Side-chain edits in a nanobody directed at an archaeal peptidase A2 domain-containing protein

A phenylalanine on a strand of the target, an archaeal peptidase A2 domain-containing protein, offered an aromatic surface beside a helix bearing two acidic residues. The starting nanobody was modelled across both strand and helix. All structures and outcomes described here were computed predictions, untested by experiment.

Target sequence: MSFDYEEIAGNFYPIIPIELKAKGKRFLTRAYVDSGANFSIFNAEIADYLGLDYRKRDKIYPSGVGGHICAYINEIFISIHDVEIHCKVLFSDEFMVKFNLLGRAGIFDRFRVCFDDPEKKLYLYEKV

Starting nanobody: EVQLVESGGGLVQAGGSLRLSCVASGITLGDYGSAWYRQPPGNERDWVATIRGGDTNYADSVKGRFTVSRDNAKNTLYLQMNSLEPEDTATYYCWDFQEQIWGQGTLVTVSS

Computed backbone of the complex, before any changes:
Amino acid sequence: MSFDYEEIAGNFYPIIPIELKAKGKRFLTRAYVDSGANFSIFNAEIADYLGLDYRKRDKIYPSGVGGHICAYINEIFISIHDVEIHCKVLFSDEFMVKFNLLGRAGIFDRFRVCFDDPEKKLYLYEKV
Amino acid sequence: EVQLVESGGGLVQAGGSLRLSCVASGITLGDYGSAWYRQPPGNERDWVATIRGGDTNYADSVKGRFTVSRDNAKNTLYLQMNSLEPEDTATYYCWDFQEQIWGQGTLVTVSS
Repeated sequence: MSFDYEEIAGNFYPIIPIELKAKGKRFLTRAYVDSGANFSIFNAEIADYLGLDYRKRDKIYPSGVGGHICAYINEIFISIHDVEIHCKVLFSDEFMVKFNLLGRAGIFDRFRVCFDDPEKKLYLYEKV
Repeated sequence: EVQLVESGGGLVQAGGSLRLSCVASGITLGDYGSAWYRQPPGNERDWVATIRGGDTNYADSVKGRFTVSRDNAKNTLYLQMNSLEPEDTATYYCWDFQEQIWGQGTLVTVSS
């Protein structure tokens, strides 16, 4: 499957639509595909919508943009196009970047990820 | 310039009604949804309501009393608050899931 990059302020980024699923609810959002992130990380407002008590889970302090933040490990489903993946993700109310991150855990185990910067396209090849 | 500006807060007696507005500028409120949060004095920010594509969700504490709506032509999010209680006293913030930004807040004070 393939996705066009998203243009932000004249630059192009591998930001793709994904759907988070938990507790019988679904939330469509966008995420930057980041091979440098061990876990996908989302703002806590999405967890509130999904009805997750995200703070009752294990706390971790990932390093990243703006230093260390407090985040909580949760298990949810992520859907990319028509592929559903059960994976561990992070939620944080200290995550103040403009877009969420789609990280390695569960995702890069399922897909061969190809960044085509000349064409501004991301390709995901399902690993069977 | 992208911003969200809340208005319509003020002092109201218990049992009263109030309508909050959140006007977006520099963006169009999109299909990813918008939400209202509130921060009671000395407490954490709590989720109130979310609207996304006509689908609405409410915190249990406000269900049946509050209504979230959006006017796309005015690029404005609304929160209609009925049957207000002193426990509803808080600064109310709007949140946009597409741009992932907060408004400045508007204070609501409910007196007994």

Residues were numbered sequentially along each chain, not by an antibody scheme. Initially, binder Y32 (CDR1) and R52 (CDR2) lay along target strand residues F27 to R30, while binder F97 (CDR3) bridged target F27 and helix residues E45 and I46. Each mutant was made from, and compared with, the working design, meaning the best binder so far.

(1) Y32K with D55E (CDR2) was predicted to hurt binding. Binder Y32 had rested against target L28, T29 and R30, whereas D55 only grazed target Y49. The mutant could not be placed reliably, perhaps because lysine removed a ring and brought positive charge near target R30.

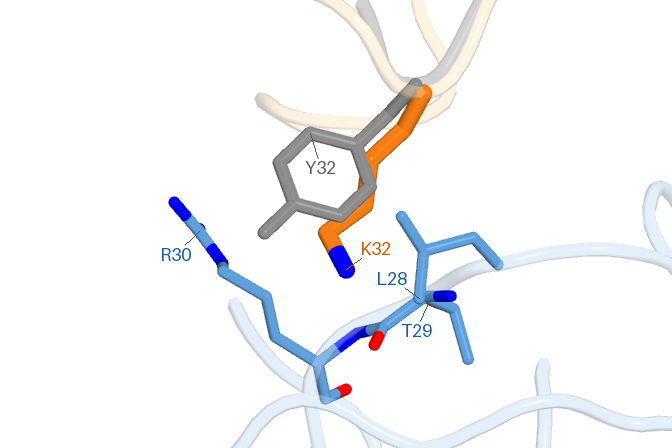
Y32K overlaid on the working design's pose, with the old side chain gray, the new one orange, and target L28, T29 and R30 blue. Here and below, any dashes link polar atoms that lie close in one sampled model; only those that persist from model to model count as bonds in the text.

(2) When introduced into CDR3, F97Y and Q100H had essentially no predicted effect on binding. Y97 kept the ring's packing and added a hydrogen bond to the target E45 backbone. H100 preserved glutamine's bonds to target N43 and the V97 and K98 backbone, losing that to N100 but touching F99. Neither edit was retained.

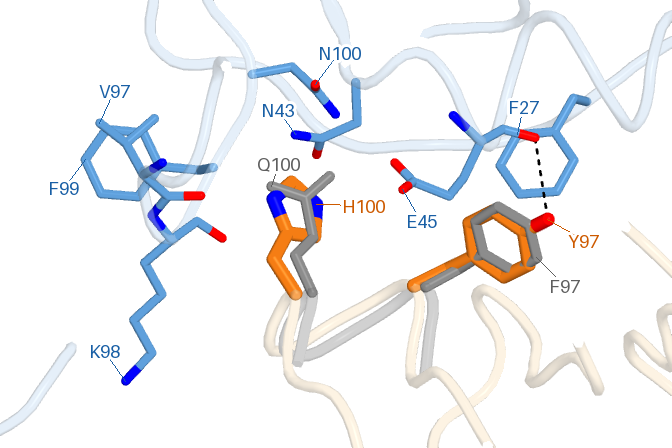
F97Y and Q100H among target F27, N43, E45 and V97 to N100.

(3) With Y32L and E99F (CDR3), the binder was predicted to bind less tightly. The edits removed the tyrosine from the target strand and the charge behind a salt bridge to target K98. Either loss could have mattered, and no dependable pose emerged.

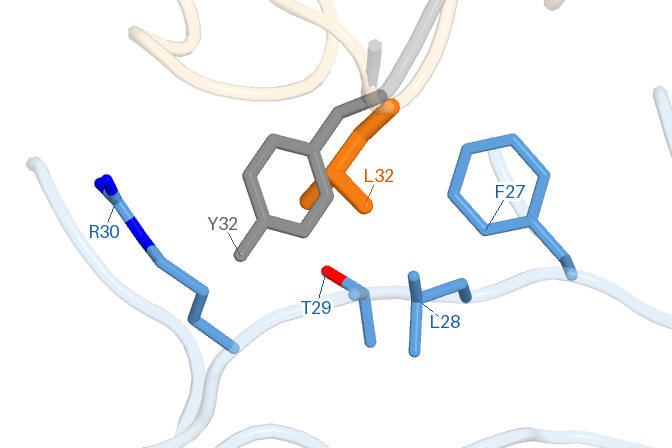
Y32L superimposed on the working design's pose, beside target F27 to R30.

(4) F97T and Q100E, within the binding region, disfavored modelled binding. The new contacts were uncertain. Threonine was probably too short to span target F27 and I46, and glutamate, unlike glutamine, could not donate hydrogen bonds to the target backbone.

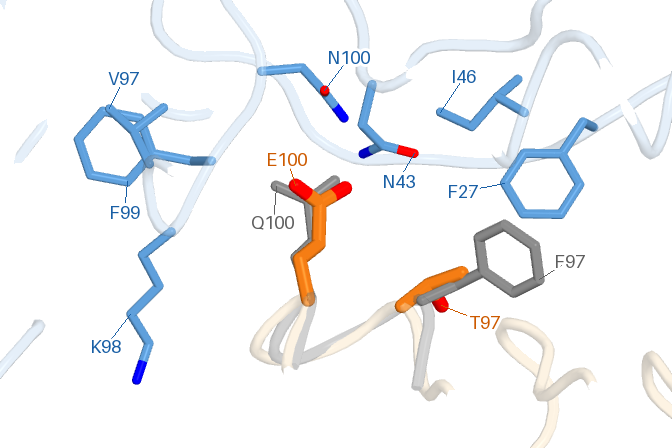
F97T and Q100E laid onto the working design's pose, near target F27, N43, I46 and K98.

(5) D55S with F97W was computed to be unfavorable for binding. No clear binding mode was found. Since binder D55 had made little contact, one plausible cause was that tryptophan overfilled the space between target F27, E45 and I46.

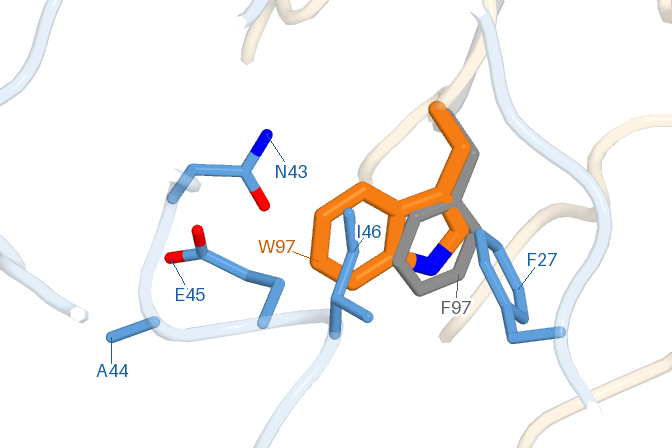
F97W overlaid on the working design's pose, with target F27, E45 and I46.

(6) Y32G and F97I seemed to leave predicted affinity lower. Two rings that had covered the target strand were removed at once, and the complex became uncertain. Glycine offered no side chain, and branched isoleucine presumably imitated a flat ring poorly.

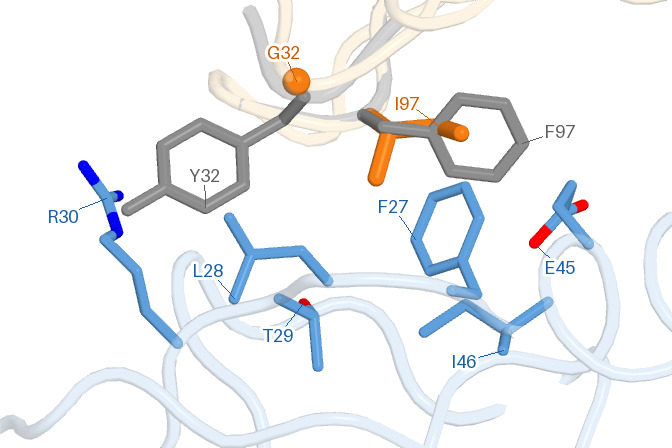
Y32G and F97I placed on the working design's pose, beside target F27 to R30, E45 and I46.

(7) Y32E with R52Q was predicted to help binding greatly. E32 traded tyrosine's broad contact for packing and a hydrogen bond at target T29. Q52 kept arginine's contacts with target F27 and L28 and added a bond to the L28 backbone. Binder T56 and N57 reached target K25, and W47 reached target Y49, although binder W95 and Q100 lost contacts with target N43 and N100, respectively. Less positive charge may have suited a target strand carrying K25, R26 and R30. This mutant became the working design.

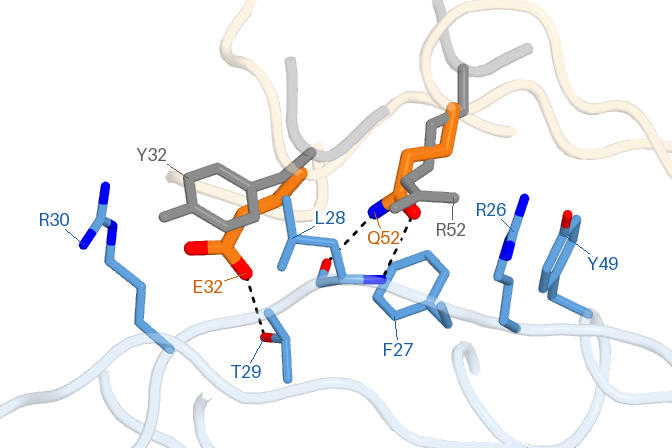
Y32E and R52Q alongside target R26 to R30 and Y49.

(8) When introduced into CDR2, T50D and N57R severely impaired predicted binding. Both original residues had touched target Y49, with binder N57 also bonding to its backbone and meeting target K25. No trustworthy pose remained, possibly because burying aspartate against the ring was costly.

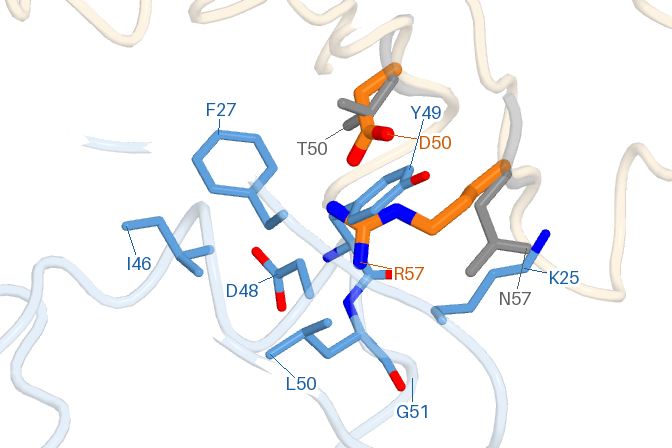
T50D and N57R superimposed on the working design's pose, near target K25, D48 and Y49.

(9) With N57F and F97M, the binder was expected to bind far less tightly. Phenylalanine could not reproduce asparagine's bond to the target Y49 backbone, and flexible methionine replaced the ring beside target F27. The uncertain pose left the cause unresolved.

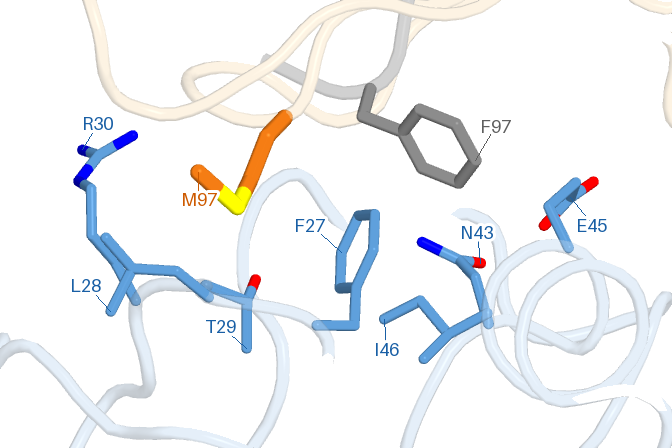
F97M with target F27, N43, E45 and I46.

(10) D55A and N57A, within CDR2, strongly disfavored modelled binding, and the binder had no well-defined placement. Binder D55 had only brushed target Y49, so losing the N57 contacts with target K25 and Y49 seemed the likelier cause, though a change in loop shape was also possible.

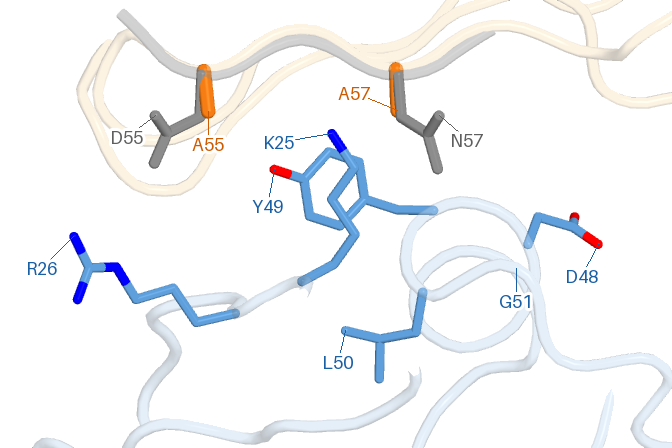
D55A and N57A laid onto the working design's pose, beside target K25 and Y49.

(11) T50W with F97M was highly unfavorable for predicted binding. New contacts could not be assigned. Tryptophan may have crowded target Y49, where the small threonine had fitted, while methionine again removed the ring against target F27, E45 and I46.

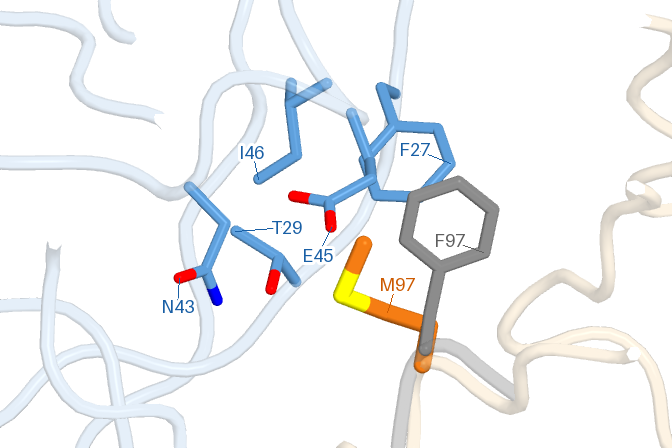
F97M amid target F27, T29, E45 and I46.

(12) E32L and Q52I appeared to leave computed affinity much lower, with no reliable pose. Neither hydrocarbon side chain could supply the earlier hydrogen bonds to target T29 and the L28 backbone, suggesting that this strand needed more than hydrophobic cover.

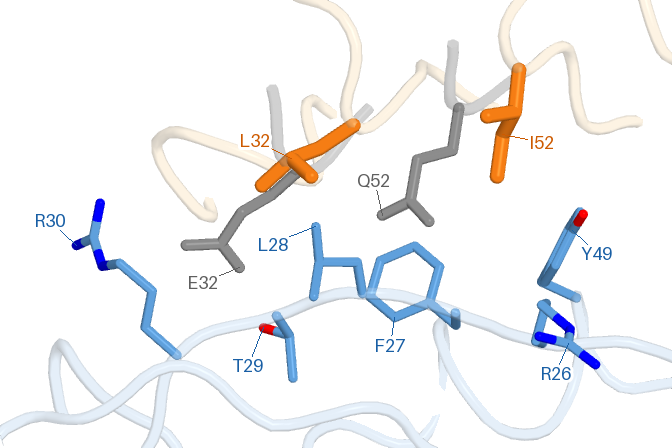
E32L and Q52I beside target R26 to R30 and Y49.

(13) E32H with T50R was predicted to hurt binding badly. The original residues had met target T29 and Y49, respectively, but their replacements could not be located with confidence. Arginine may have been too large for threonine's place against the helix.

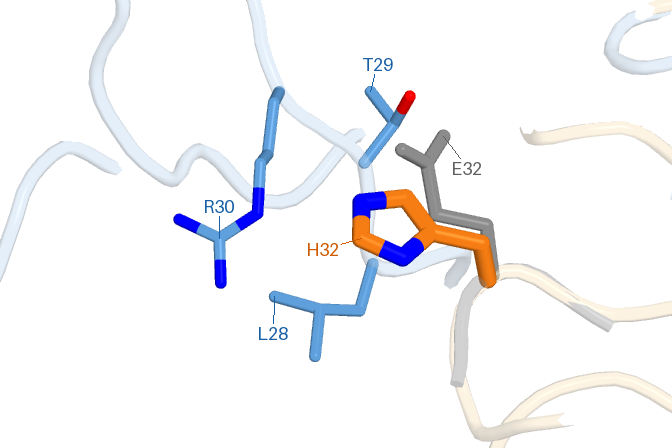
E32H overlaid on the working design's pose, with target L28, T29 and R30.

(14) When introduced into CDR3, W95H and F97E sharply impaired modelled binding. Both original rings had lain against target E45, and no credible pose survived their replacement. Glutamate probably sacrificed packing while bringing like charges together.

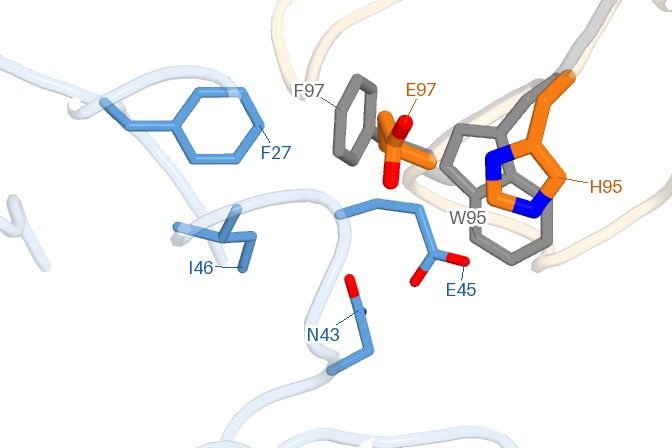
W95H and F97E placed on the working design's pose, near target F27, N43, E45 and I46.

(15) With E32I and T50A, the binder was predicted to bind less tightly. I32 touched target F27, T29 and R30 but lacked glutamate's hydrogen bond, while A50 still met target Y49. Binder W47 lost its contact with target Y49, and T56 its backbone bond to target K25, which may have contributed.

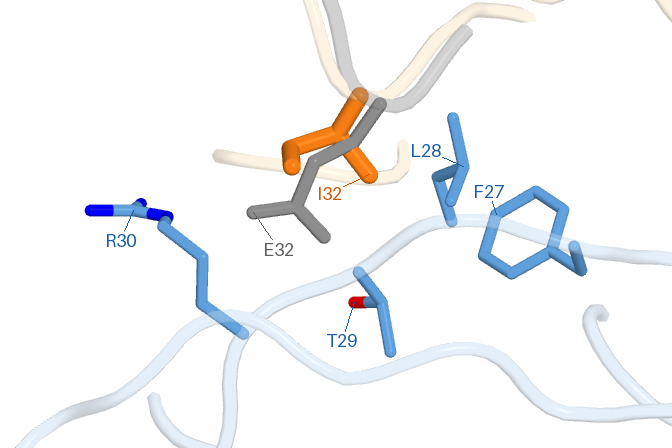
E32I against target F27, L28, T29 and R30.

(16) D31E and E32Y, within CDR1, favored predicted binding. D31 had made no steady contact, but the longer E31 reached target L28. The restored Y32 gave up the hydrogen bond to target T29 and again covered L28, T29 and R30. Broader packing apparently outweighed this loss and that of the bond from binder T56 to target K25. Both edits entered the working design.

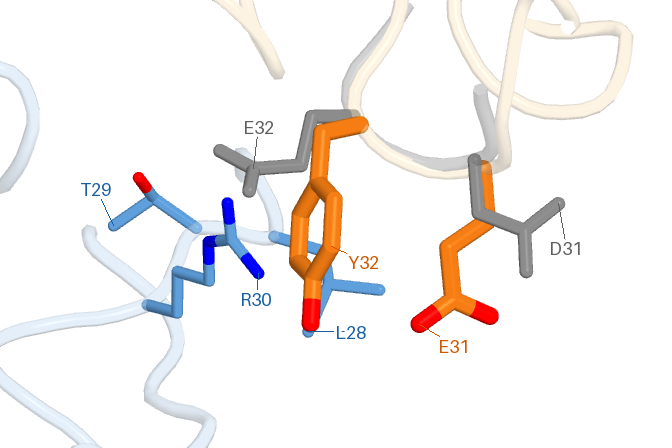
D31E and E32Y alongside target L28, T29 and R30.

(17) N57K with Q98G (CDR3) was roughly neutral for computed binding. K57 still lay against target K25 and Y49 but lost the bond to the Y49 backbone. G98 bonded through its backbone to target R30, which glutamine had only skimmed. The changes may have offset each other, and neither was kept.

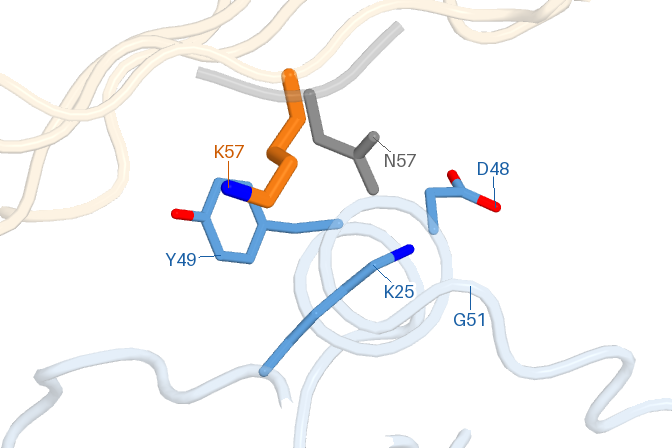
N57K with target K25, D48, Y49 and G51.

(18) Y32A and F97Y seemed to leave predicted affinity far lower. A32 scarcely reached the strand that tyrosine had covered, and binder E31 lost target L28, whereas Y97 maintained contact with target F27, E45 and I46. Since F97Y had been tolerated in mutant 2, Y32A was the likelier cause.

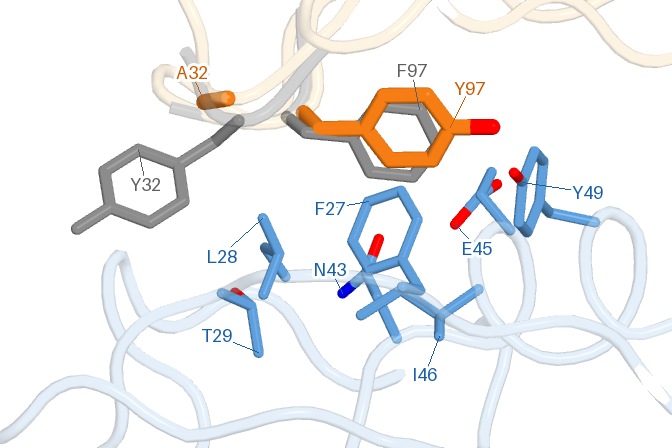
Y32A and F97Y among target F27, L28, T29, E45 and I46.

(19) T56S (CDR2) with F97L was predicted to hurt binding greatly. S56 formed a backbone bond to target K25, whereas threonine had merely grazed target Y49. However, L97 kept only target F27 and E45, losing I46, and binder E31, Y37 and W102 lost packing against target L28, D48 and E45, respectively. Poorer filling by leucine may have loosened the wider interface.

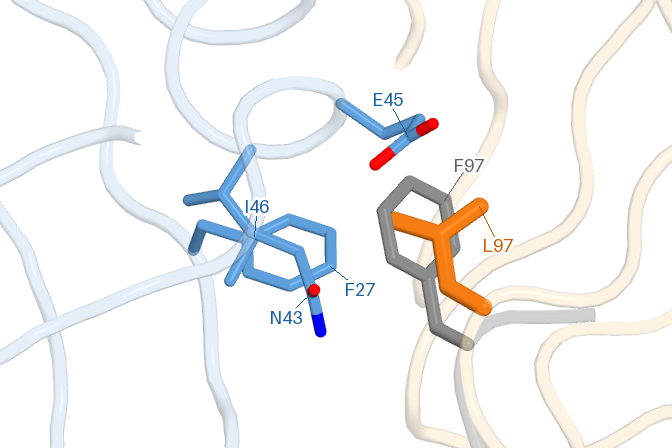
F97L beside target F27, N43, E45 and I46.

Mutant 16 was the best design overall. It differed from the start only by D31E and R52Q, yet its predicted binding was far better, so the gain did not require glutamate at binder position 32.

Final nanobody: EVQLVESGGGLVQAGGSLRLSCVASGITLGEYGSAWYRQPPGNERDWVATIQGGDTNYADSVKGRFTVSRDNAKNTLYLQMNSLEPEDTATYYCWDFQEQIWGQGTLVTVSS

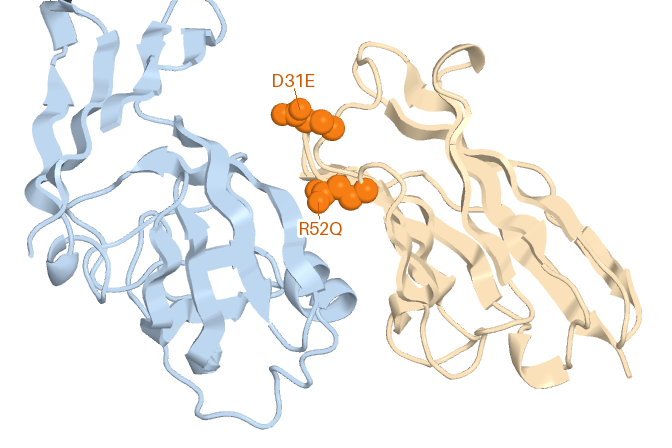
The final complex, with the target pale blue, the binder pale orange and the D31E and R52Q side chains as orange spheres.

Because edits came in pairs, preferences at single positions remained inferences. Along the target strand, the predictions favored a neutral hydrogen-bonding glutamine at binder position 52, a glutamate at 31 long enough to reach target L28, and a tyrosine at 32 covering target L28 to R30. Glutamate was also workable at 32 alongside Q52. Between strand and helix, they favored phenylalanine at binder position 97, with tyrosine tolerated in one pairing.

At target Y49, the predictions favored a small, uncharged threonine at binder position 50 and asparagine at 57, where lysine was tolerated together with Q98G. Binder W95 and the unedited framework residues Y37, W47 and W102 covered the target helix, while Q100 supplied hydrogen bonds to target N43 and the K98 backbone. The edits to avoid, judging from the disfavored mutants, were non-aromatic or oversized residues at binder position 97, charged or bulky residues at 50, and tiny, aliphatic or basic residues at 32.